The target was an intracellular proteinase inhibitor BsuPI domain-containing protein from Bacillus: MENQEVVLSVDAIQEPEQIKFNMSLKNQSERAVEFQFSTGQKFELVVYDSDNKERYRYSKDKMFTQAFQNMTLEPGETYDFSDVWKEVPEPGTYEVKVTFKGKAENLKQVQAVQEFEVK

The starting binder was an antibody Fv: VH: EVQLVESGGGLVQPGGSLRLSCAASGFTFRYSMMNWVRQAPGKGLEWVGEIMRLFGKYTTHYAESVKGRFTISRDDSKNSLYLQMNSLKTEDTAVYYCARFDPGGFPPFGGKPQEDPWGQGTTVTVSS VL: DIVMTQTPLSLSVTPGQPASISCKSSQSLLESGGYTYLNWVLQKPGQSPQRLIYEVSNRDSGVPDRFSGSGSGTDFTLKISRVEAEDVGVYYCMQLLGLPTFGQGTKLEIK

The two are predicted to dock like this:
């Protein structure tokens, strides 16, 4: 299995009235990685249904600073964050896609995709 | 131990040019958003512009009052910030400060902003 | 540009008495993550500006607890519970949501 220097994961958890997404960003390399952001938006998260229709988007109706920002992710460091979709959709198979908006020299954009079931 | 020191101010005639320098020490200059702010005699603070290294290139923004006449640049290998002022006007007369602004943000990607150092200022007088 | 409007522009205060400075922004300074990009800056006579308060209400290191900031959205206030001689100078509100801008300044004097 091919490993990248920085890995993003997402786990969807159904709760009684919402879907919670737990995300983890980990630097698996031996060097510090400096991420730069063009705005306050640090990630995007989108949920699609089985017909590939967008059902949820993290950034919808959100305001972000236009200030530039930096973040250093040290070797072996893990950064945990979450988002909540404040409804439970009809039962079925869904797909969540997370894109980390930070960019670093010599790294591909960091993304995660996971299928999950709603019951 | 975090320090900014401006230099290069002086007297210049309208229409002239002047180049200001700012030497930085005590922090990681390469990753800092650097700013110029000026203060005309007896007046308030006026932001002049900013420069940031973003995605391998330098991005600048300017106040409308100086756009097209002033250019901000930096040399990260020398921890130095510059302001090139062209087509100077009498209303450009001011003390010029360099500063680092850290906007802060919400956890976990932000939080408490770092110190916002300012230099001591360098005086530019535009007079005939 | 986000316009910052301060009132009053000048304030003369008897030592030991309170002072209050108002700042209004032309748009909300709140980012959806919950951070409000409003700072207060003090320039003492003959000195460079220095940050006093960040994110509305948080005092920087070394700032006495007689200084307090409050507000939300577009309306912000800096209060000094008991003005001392060392508090003289010009106070600016400043925003970092967009391109940086300052209020006009409030000159605080002892009288």
């Amino acid at each position: 299995m091919e490993n990248q220097e920085v890995v993003l994961s997402v786990d969807a958890i159904q709760e009684p009235e919402q879907i919670k997404f737990n995300m983890s960003l980990k630097n698996q390399s031996e060097r510090a990685v400096e991420f730069q952001f063009s705005t306050g938006q640090k990630f995007e998260l989108v949920v699609y249904d089985s017909d590939n229709k967008e059902r949820y988007r993290y950034s919808k109706d959100k305001m972000f600073t236009q200030a530039f920002q930096n973040m250093t992710l040290e070797p072996g460091e893990t950064y945990d964050f979450s988002d909540v979709w404040k409804e439970v959709p009809e039962p079925g198979t869904y797909e969540v896609k997370v894109t980390f908006k930070g960019k670093a020299e010599n790294l591909k954009q960091v993304q995660a995709v996971q299928e999950f079931e709603v019951k | 131990e975090v320090q900014l020191v401006e230099s290069g101010g002086g007297l210049v005639q309208p229409g002239g040019s002047l180049r200001l320098s700012c030497a930085a020490s005590g922090f990681t200059f390469r990753y800092s958003m650097m700013n110029w702010v000026r203060q005309a005699p007896g007046k308030g603070l006026e932001w002049v512009g900013e420069i940031m290294r973003l995605f391998g290139k330098y991005t600048t923004h300017y106040a409308e009052s100086v756009k097209g006449r002033f250019t901000i640049s930096r040399d990260d290998s020398k921890n130095s910030l510059y302001l090139q002022m062209n087509s100077l006007k009498t209303e450009d007369t001011a003390v010029y400060y360099c500063a680092r602004f850290d906007p802060g943000g919400f956890p976990p990607f932000g939080g408490k902003p770092q110190e916002d150092p300012w230099g001591q200022g360098t005086t530019v007088t535009v007079s005939s | 540009d986000i316009v910052m409007t301060q009132t009053p522009l000048s304030l003369s205060v008897t030592p030991g008495q309170p002072a209050s400075i108002s700042c209004k922004s032309s748009q909300s300074l709140l980012e959806s993550g919950g951070y409000t990009y409003l700072n207060w800056v003090l320039q003492k006579p003959g000195q460079s500006p220095q940050r006093l308060i960040y994110e509305v209400s948080n005092r920087d290191s070394g700032v006495p607890d007689r200084f307090s900031g409050s507000g939300s959205g577009t309306d912000f206030t800096l209060k000094i519970s008991r003005v001392e001689a060392e508090d003289v100078g010009v106070y600016y509100c400043m925003q970092l949501l967009g391109l940086p801008t300052f209020g006009q300044g409030t000159k605080l004097e002892i009288k």

Binder residues carry H: or L: for the heavy or light chain, and target residues have no prefix. Numbering is sequential along each chain. All structures and outcomes here were computed, and none was confirmed experimentally.

The site combined strand residues, including Glu34, Gln36, Met71 and Tyr79, with loop residues such as Lys42 and the stretch from Lys62 to Phe68. Initially, the light chain held Lys62 through Gln66, CDR-H1 lay against Glu34, CDR-H2 gathered around Phe68, and CDR-H3 reached Met71 and Tyr79. Each step modified the incumbent, meaning the best design so far.

## Step 1: H:Y31N + H:F109I

H:Tyr31 in CDR-H1 rested against Glu34 and made a backbone hydrogen bond to Asn70. H:Phe109 in CDR-H3 sat among Lys42, Met71, Tyr79, Phe81 and Phe100. The mutant was predicted to bind less avidly than the starting design. It had no reliable pose to inspect, though isoleucine may have covered that largely hydrophobic patch less well than a ring.

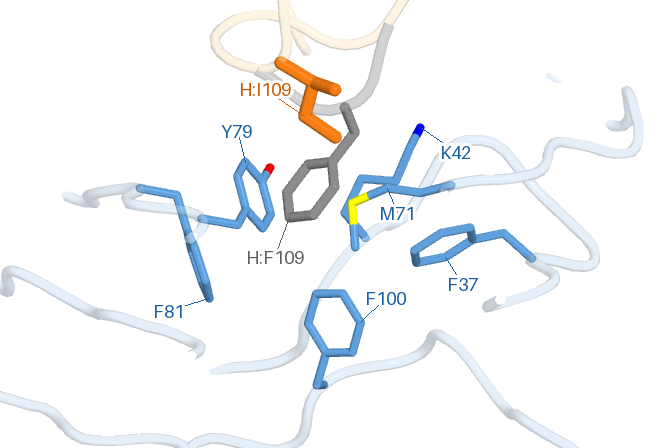
H:F109I beside Met71, Tyr79 and Phe100, with the old side chain gray, the new one orange and target residues blue. Here and below, any dashes link polar atoms that lie close in one sampled model; the discussion ignores those that don't recur across predictions.

## Step 2: L:E31I + L:S32F

In CDR-L1, L:Glu31 touched Phe64 and Thr65 and hydrogen-bonded to the Thr65 backbone. L:Ser32 touched Lys62 and held the Met63 backbone through both its hydroxyl and its own backbone. The short version: much worse predicted binding. The complex could not be modelled with confidence. Neither new side chain can form hydrogen bonds, which plausibly mattered against exposed target backbone.

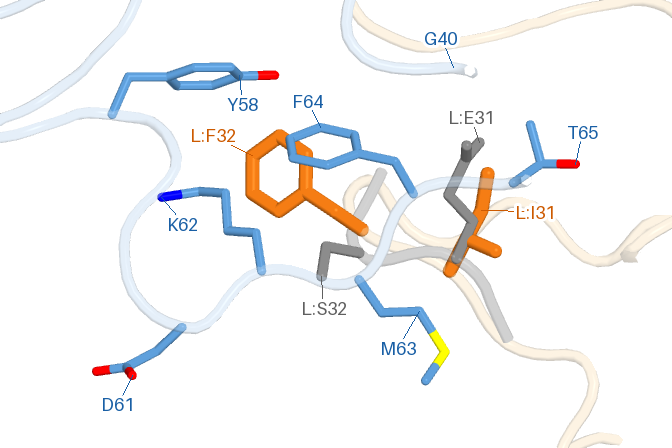
L:E31I + L:S32F beside Lys62, Met63, Phe64 and Thr65.

## Step 3: L:L97F

L:Leu97 in CDR-L3 lay against Thr65, with backbone hydrogen bonds to Thr65 and Gln66. With L:L97F, the binder was expected to bind more tightly, and it became the incumbent. Phenylalanine kept those contacts and also reached Met63 and Phe64. The larger ring probably buried more nonpolar surface without disturbing the backbone pairing.

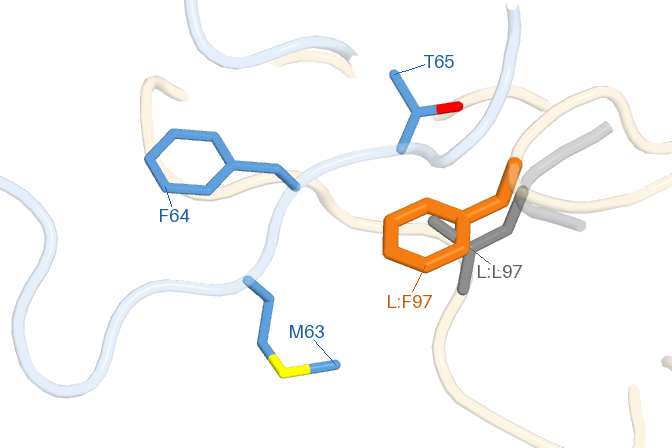
L:L97F beside Met63, Phe64 and Thr65.

## Step 4: H:F109Y + L:S32R

H:Phe109 occupied the patch around Met71 and Tyr79, while L:Ser32 met Lys62 and Met63. This mutant was predicted to bind far less avidly than the incumbent, and no trustworthy pose emerged. Arginine near Lys62 could have brought crowding and charge repulsion, and burying a tyrosine hydroxyl can be costly, but the two effects were not separated.

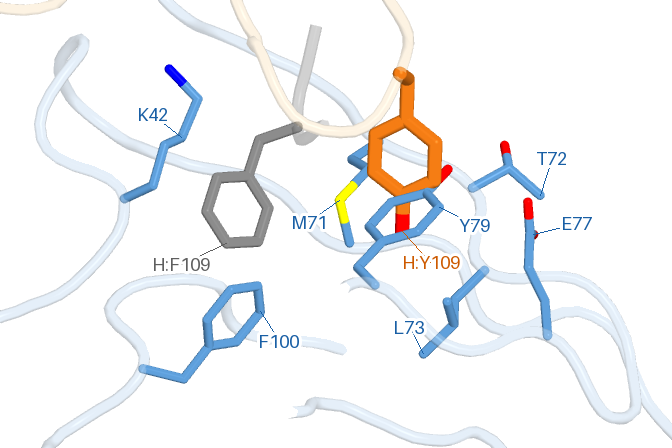
H:F109Y laid onto the earlier design's pose, near Lys42, Met71 and Tyr79.

## Step 5: H:G111R + L:S32G

H:Gly111 in CDR-H3 had no consistent target contact, and L:Ser32 still touched Lys62 and bonded to Met63. In short, predicted binding was better, and both substitutions were carried forward.

H:Arg111 lay against Met71 and Tyr79 and hydrogen-bonded to Tyr79 and the Thr72 backbone. L:Gly32 kept only the backbone pairing with Met63. Elsewhere, H:Phe106 gained Phe37 and Lys42 and H:Pro103 gained Gln69, while the light chain gave up some contacts with Met63 and Thr65. Arginine's long stem and polar tip offered a plausible explanation, although glycine may also have helped the binder settle.

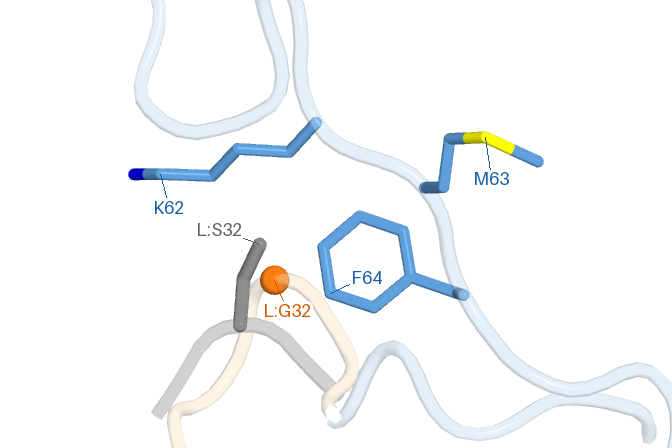
L:S32G beside Lys62, Met63 and Phe64.

## Step 6: H:R53Y + L:Y37R

H:Arg53 in CDR-H2 formed a salt bridge with Glu105 and a backbone hydrogen bond to Gln36. L:Tyr37 in CDR-L1 touched Thr65 and bonded to Gln69. With this pair, the binder was expected to bind much less tightly.

Both hydrogen bonds survived, but the salt bridge and Thr65 packing disappeared, and L:Glu31 left Gly40. L:Arg37 also placed a positive charge near Lys42, so repulsion probably contributed.

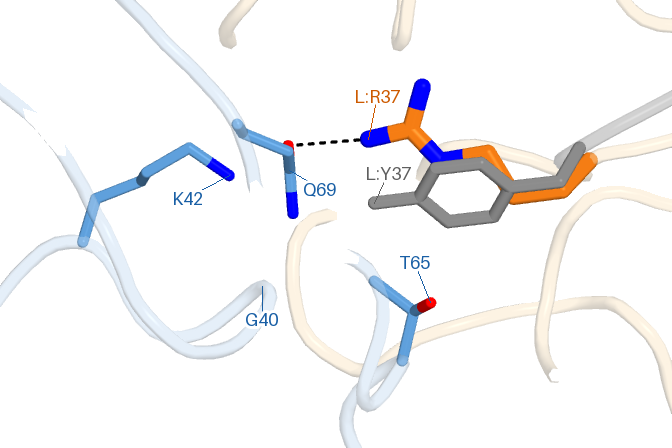
L:Y37R beside Lys42, Thr65 and Gln69.

## Step 7: H:F55S

H:Phe55 in CDR-H2 leaned on Gln36 and Lys103, with a backbone hydrogen bond to Gln36. The mutant was predicted to bind about as well as the incumbent, which stayed in place. Serine only grazed those residues, while H:Met52 picked up Gln36. Either the ring contributed little here or its neighbor compensated.

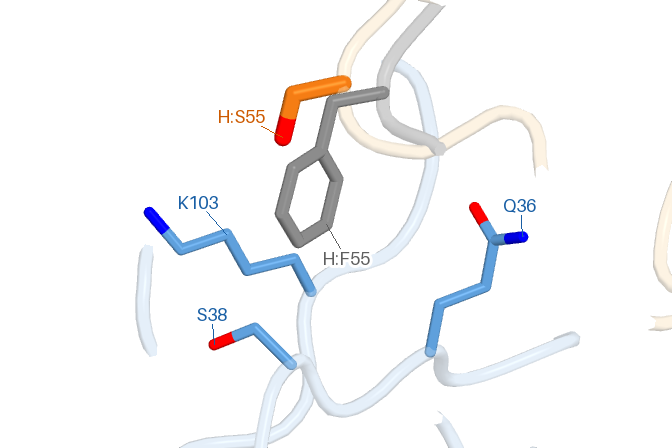
H:F55S beside Gln36, Ser38 and Lys103.

## Step 8: H:G104T + H:P108W

In CDR-H3, H:Gly104 only brushed Gln69, and H:Pro108 scarcely reached Asp80 and Phe81. The short version: worse predicted binding.

H:Thr104 packed against Gln69 and Asn70, and H:Trp108 against Lys42, Met71, Tyr79 and Phe100. However, H:Phe106 lost Phe37 and Lys42, and H:Arg53 lost its salt bridge. The added bulk seemed to displace interactions more useful than those it supplied.

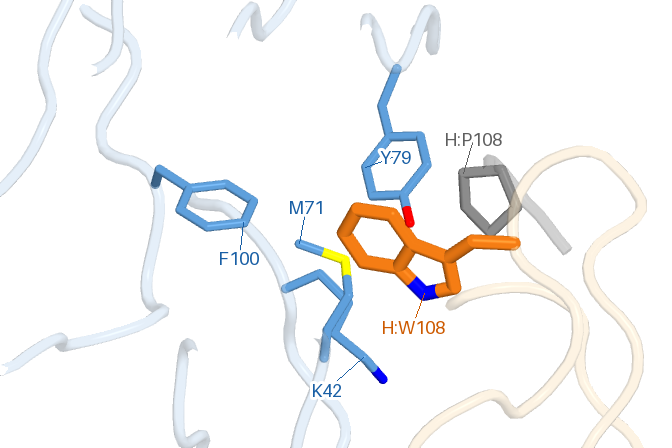
H:P108W near Lys42, Met71, Tyr79 and Phe100, with the old binder laid onto the new pose.

## Step 9: H:L54T + L:E31Q

H:Leu54 in CDR-H2 contacted Gln36 and Phe68. L:Glu31 touched Gly40 and Phe64 and bonded to the Thr65 backbone. With these substitutions, binding was expected to be far weaker, and the pose was uncertain. Glutamine preserves glutamate's size but removes its charge, perhaps weakening that hydrogen bond. Threonine also offered Phe68 less hydrophobic surface, so either change could have been responsible.

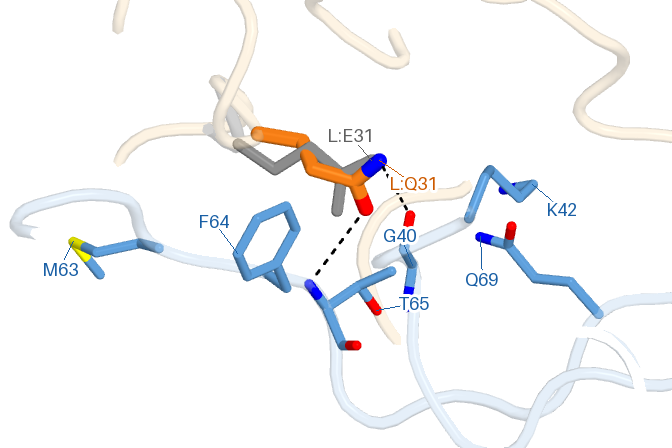
L:E31Q beside Gly40, Lys42, Phe64 and Thr65.

## Step 10: H:Y31S + H:F55A

H:Tyr31 rested on Glu34, and H:Phe55 on Gln36 and Lys103. The mutant was predicted to bind far less avidly than the incumbent.

H:Ser31 hydrogen-bonded to Glu34 and, through its backbone, to Asn70, while H:Ala55 hardly reached Gln36. H:Leu54 traded Phe68 for Lys103, H:Glu50 gained Phe68, and H:Met52 gained Gln36. Removing both rings may have unsettled the neighboring loops, but given the tolerance for H:F55S, the contacts did not explain so large a drop.

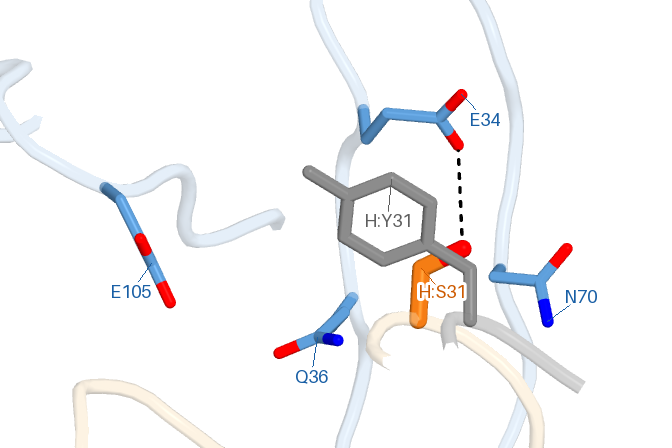
H:Y31S beside Glu34, Gln36 and Asn70.

## Step 11: H:L54I + L:G32D

H:Leu54 touched Gln36 and Phe68, and L:Gly32 paired with the Met63 backbone. In brief, modelled binding was much worse.

H:Ile54 kept only Phe68. L:Asp32 made contacts like those of the original serine, and the light chain contacts lost in step 5 returned, while H:Phe55 lost its packing against Gln36 and H:Pro103 left Gln69. Aspartate may have shifted the binder at the heavy chain's expense or paid a penalty for shedding water, though it was not tested alone.

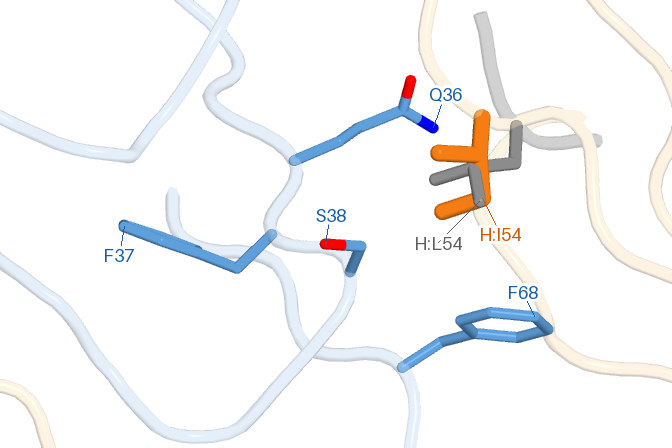
H:L54I beside Gln36 and Phe68.

## Step 12: H:F106P + H:F109S

H:Phe106 contacted Phe37, Lys42, Gln69 and Met71, while H:Phe109 covered Met71, Tyr79, Phe81 and Phe100. With both replaced, the binder was expected to bind less tightly. H:Pro106 merely skimmed Tyr79, and H:Ser109 paired backbone to backbone with Thr78. That was probably a poor exchange for broad aromatic packing.

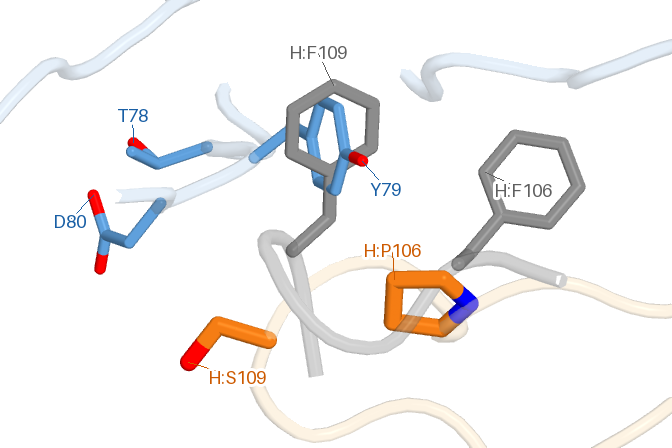
H:F106P + H:F109S near Thr78, Tyr79 and Asp80, with the old binder laid onto the new pose.

## Step 13: H:R30F + H:G104D

H:Arg30 in CDR-H1 formed a salt bridge with Glu105, and H:Gly104 lightly touched Gln69. The short version: binding was predicted to be weaker. Neither new residue held a consistent contact, although H:Phe109 gained Asp80. The lost salt bridge may have mattered. CDR-H3 may also have needed glycine's flexibility, which would fit step 8.

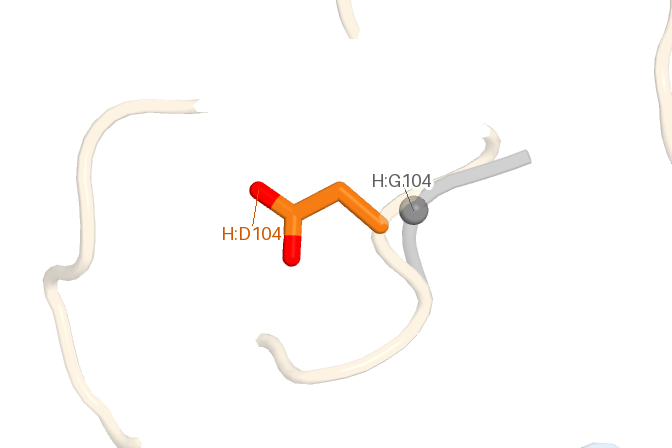
H:G104D, with no target residue close enough to draw.

## Step 14: H:Y31S + L:E31S

H:Tyr31 lay against Glu34, while L:Glu31 engaged Gly40, Phe64 and the Thr65 backbone. The mutant was predicted to bind less avidly than the incumbent.

H:Ser31 bonded to Glu34 and Asn70, and H:Arg30 lost its salt bridge. L:Ser31 made only glancing contact with Met63 through Thr65, probably being too short to reproduce glutamate's hydrogen bond.

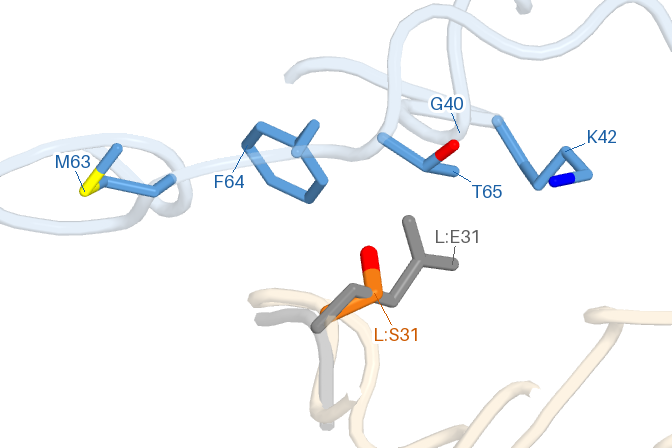
L:E31S beside Met63, Phe64 and Thr65.

## Step 15: H:Y31S + H:L54I

H:Tyr31 touched Glu34, and H:Leu54 touched Gln36 and Phe68. With this pair, the binder was expected to bind about as tightly, so the incumbent remained.

H:Ser31 made a backbone hydrogen bond to Asn70, H:Ile54 retained Phe68, and H:Arg30 lost Glu105. This tolerance suggested that the losses in steps 10, 11 and 14 came from the partner substitutions or the combinations. It also made the salt bridge a weaker explanation for step 13.

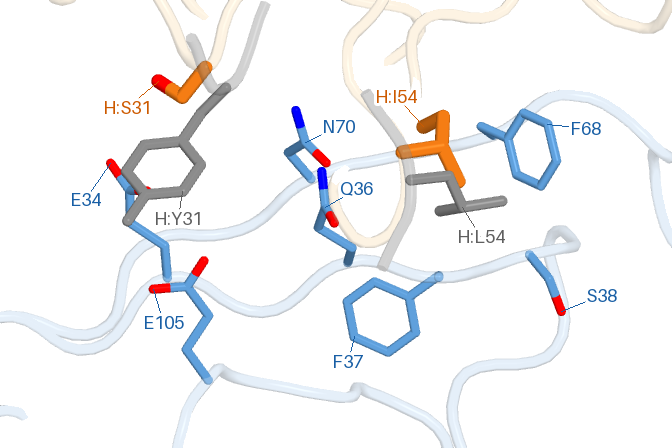
H:Y31S + H:L54I beside Glu34, Gln36, Phe68 and Asn70.

## Step 16: H:Y31Q + H:R53N

H:Tyr31 rested on Glu34, while H:Arg53 paired with Glu105 and bonded through its backbone to Gln36. In short, predicted binding was better, and this became the incumbent.

H:Gln31 both packed against and hydrogen-bonded to Glu34, adding a backbone bond to Asn70. H:Asn53 hydrogen-bonded to Gln36. H:Arg30 switched its salt bridge from Glu105 to Glu34, and H:Phe55 reached Phe68 as H:Leu54 withdrew from Gln36 and Phe68. The amides apparently suited this polar strand, though neither could be credited alone.

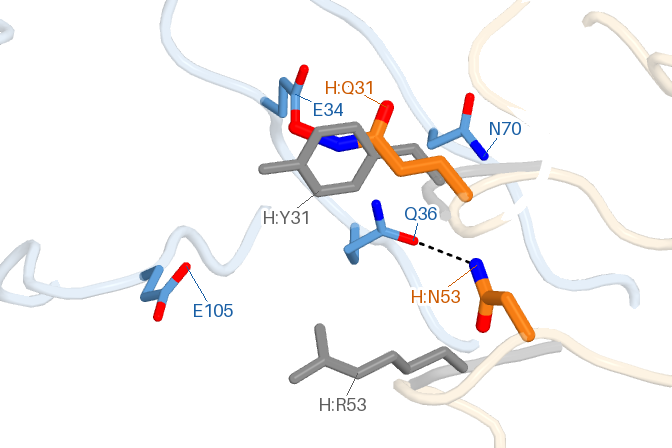
H:Y31Q + H:R53N beside Glu34, Gln36, Asn70 and Glu105.

## The resulting design

The best design carried H:Y31Q + H:R53N + H:G111R + L:S32G + L:L97F and was predicted to bind far better than the start, with a confidently modelled interface.

Its sequence was: VH: EVQLVESGGGLVQPGGSLRLSCAASGFTFRQSMMNWVRQAPGKGLEWVGEIMNLFGKYTTHYAESVKGRFTISRDDSKNSLYLQMNSLKTEDTAVYYCARFDPGGFPPFGRKPQEDPWGQGTTVTVSS VL: DIVMTQTPLSLSVTPGQPASISCKSSQSLLEGGGYTYLNWVLQKPGQSPQRLIYEVSNRDSGVPDRFSGSGSGTDFTLKISRVEAEDVGVYYCMQLFGLPTFGQGTKLEIK

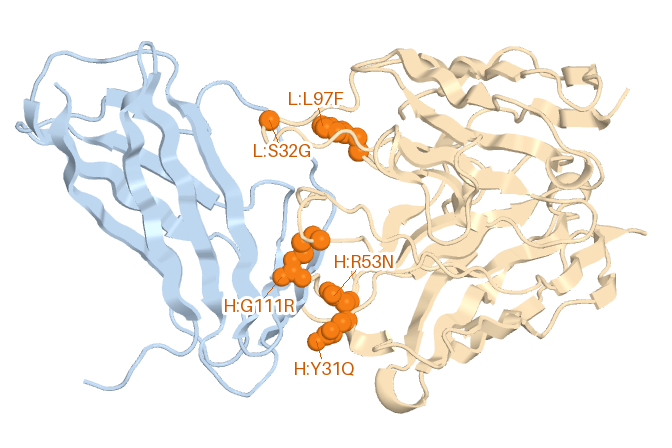
The final complex, with the target pale blue, the binder pale orange and side chains that differ from the start as orange spheres.

## What the predictions favored

Along the target loop around Met63 and Thr65, the predictions favored hydrogen bonds to the backbone, supported by aromatic packing. L:Phe97 was the only gain isolated by a single substitution. L:Glu31 held the Thr65 backbone, L:Gly32 paired with Met63, and L:Tyr37 spanned Thr65 and Gln69.

Around Phe37 and Met71, they favored an aromatic H:Phe106 and a long, positive H:Arg111, which ended in a salt bridge with Glu77. At Glu34 and Gln36, they favored polar partners in H:Arg30, H:Gln31 and H:Asn53. Phe68 took hydrophobic cover from H:Met33, H:Met52 and H:Phe55, although serine had earlier been tolerated at that last position.

The cautions all came from paired substitutions and are therefore less certain. The predictions argued against replacing L:Glu31, putting a bulky or charged residue in place of L:Gly32, bringing positive charge near Lys42, or enlarging H:Gly104 and H:Pro108. They also favored keeping H:Phe109: it was not among the final contacts, but every variant that replaced it fared worse.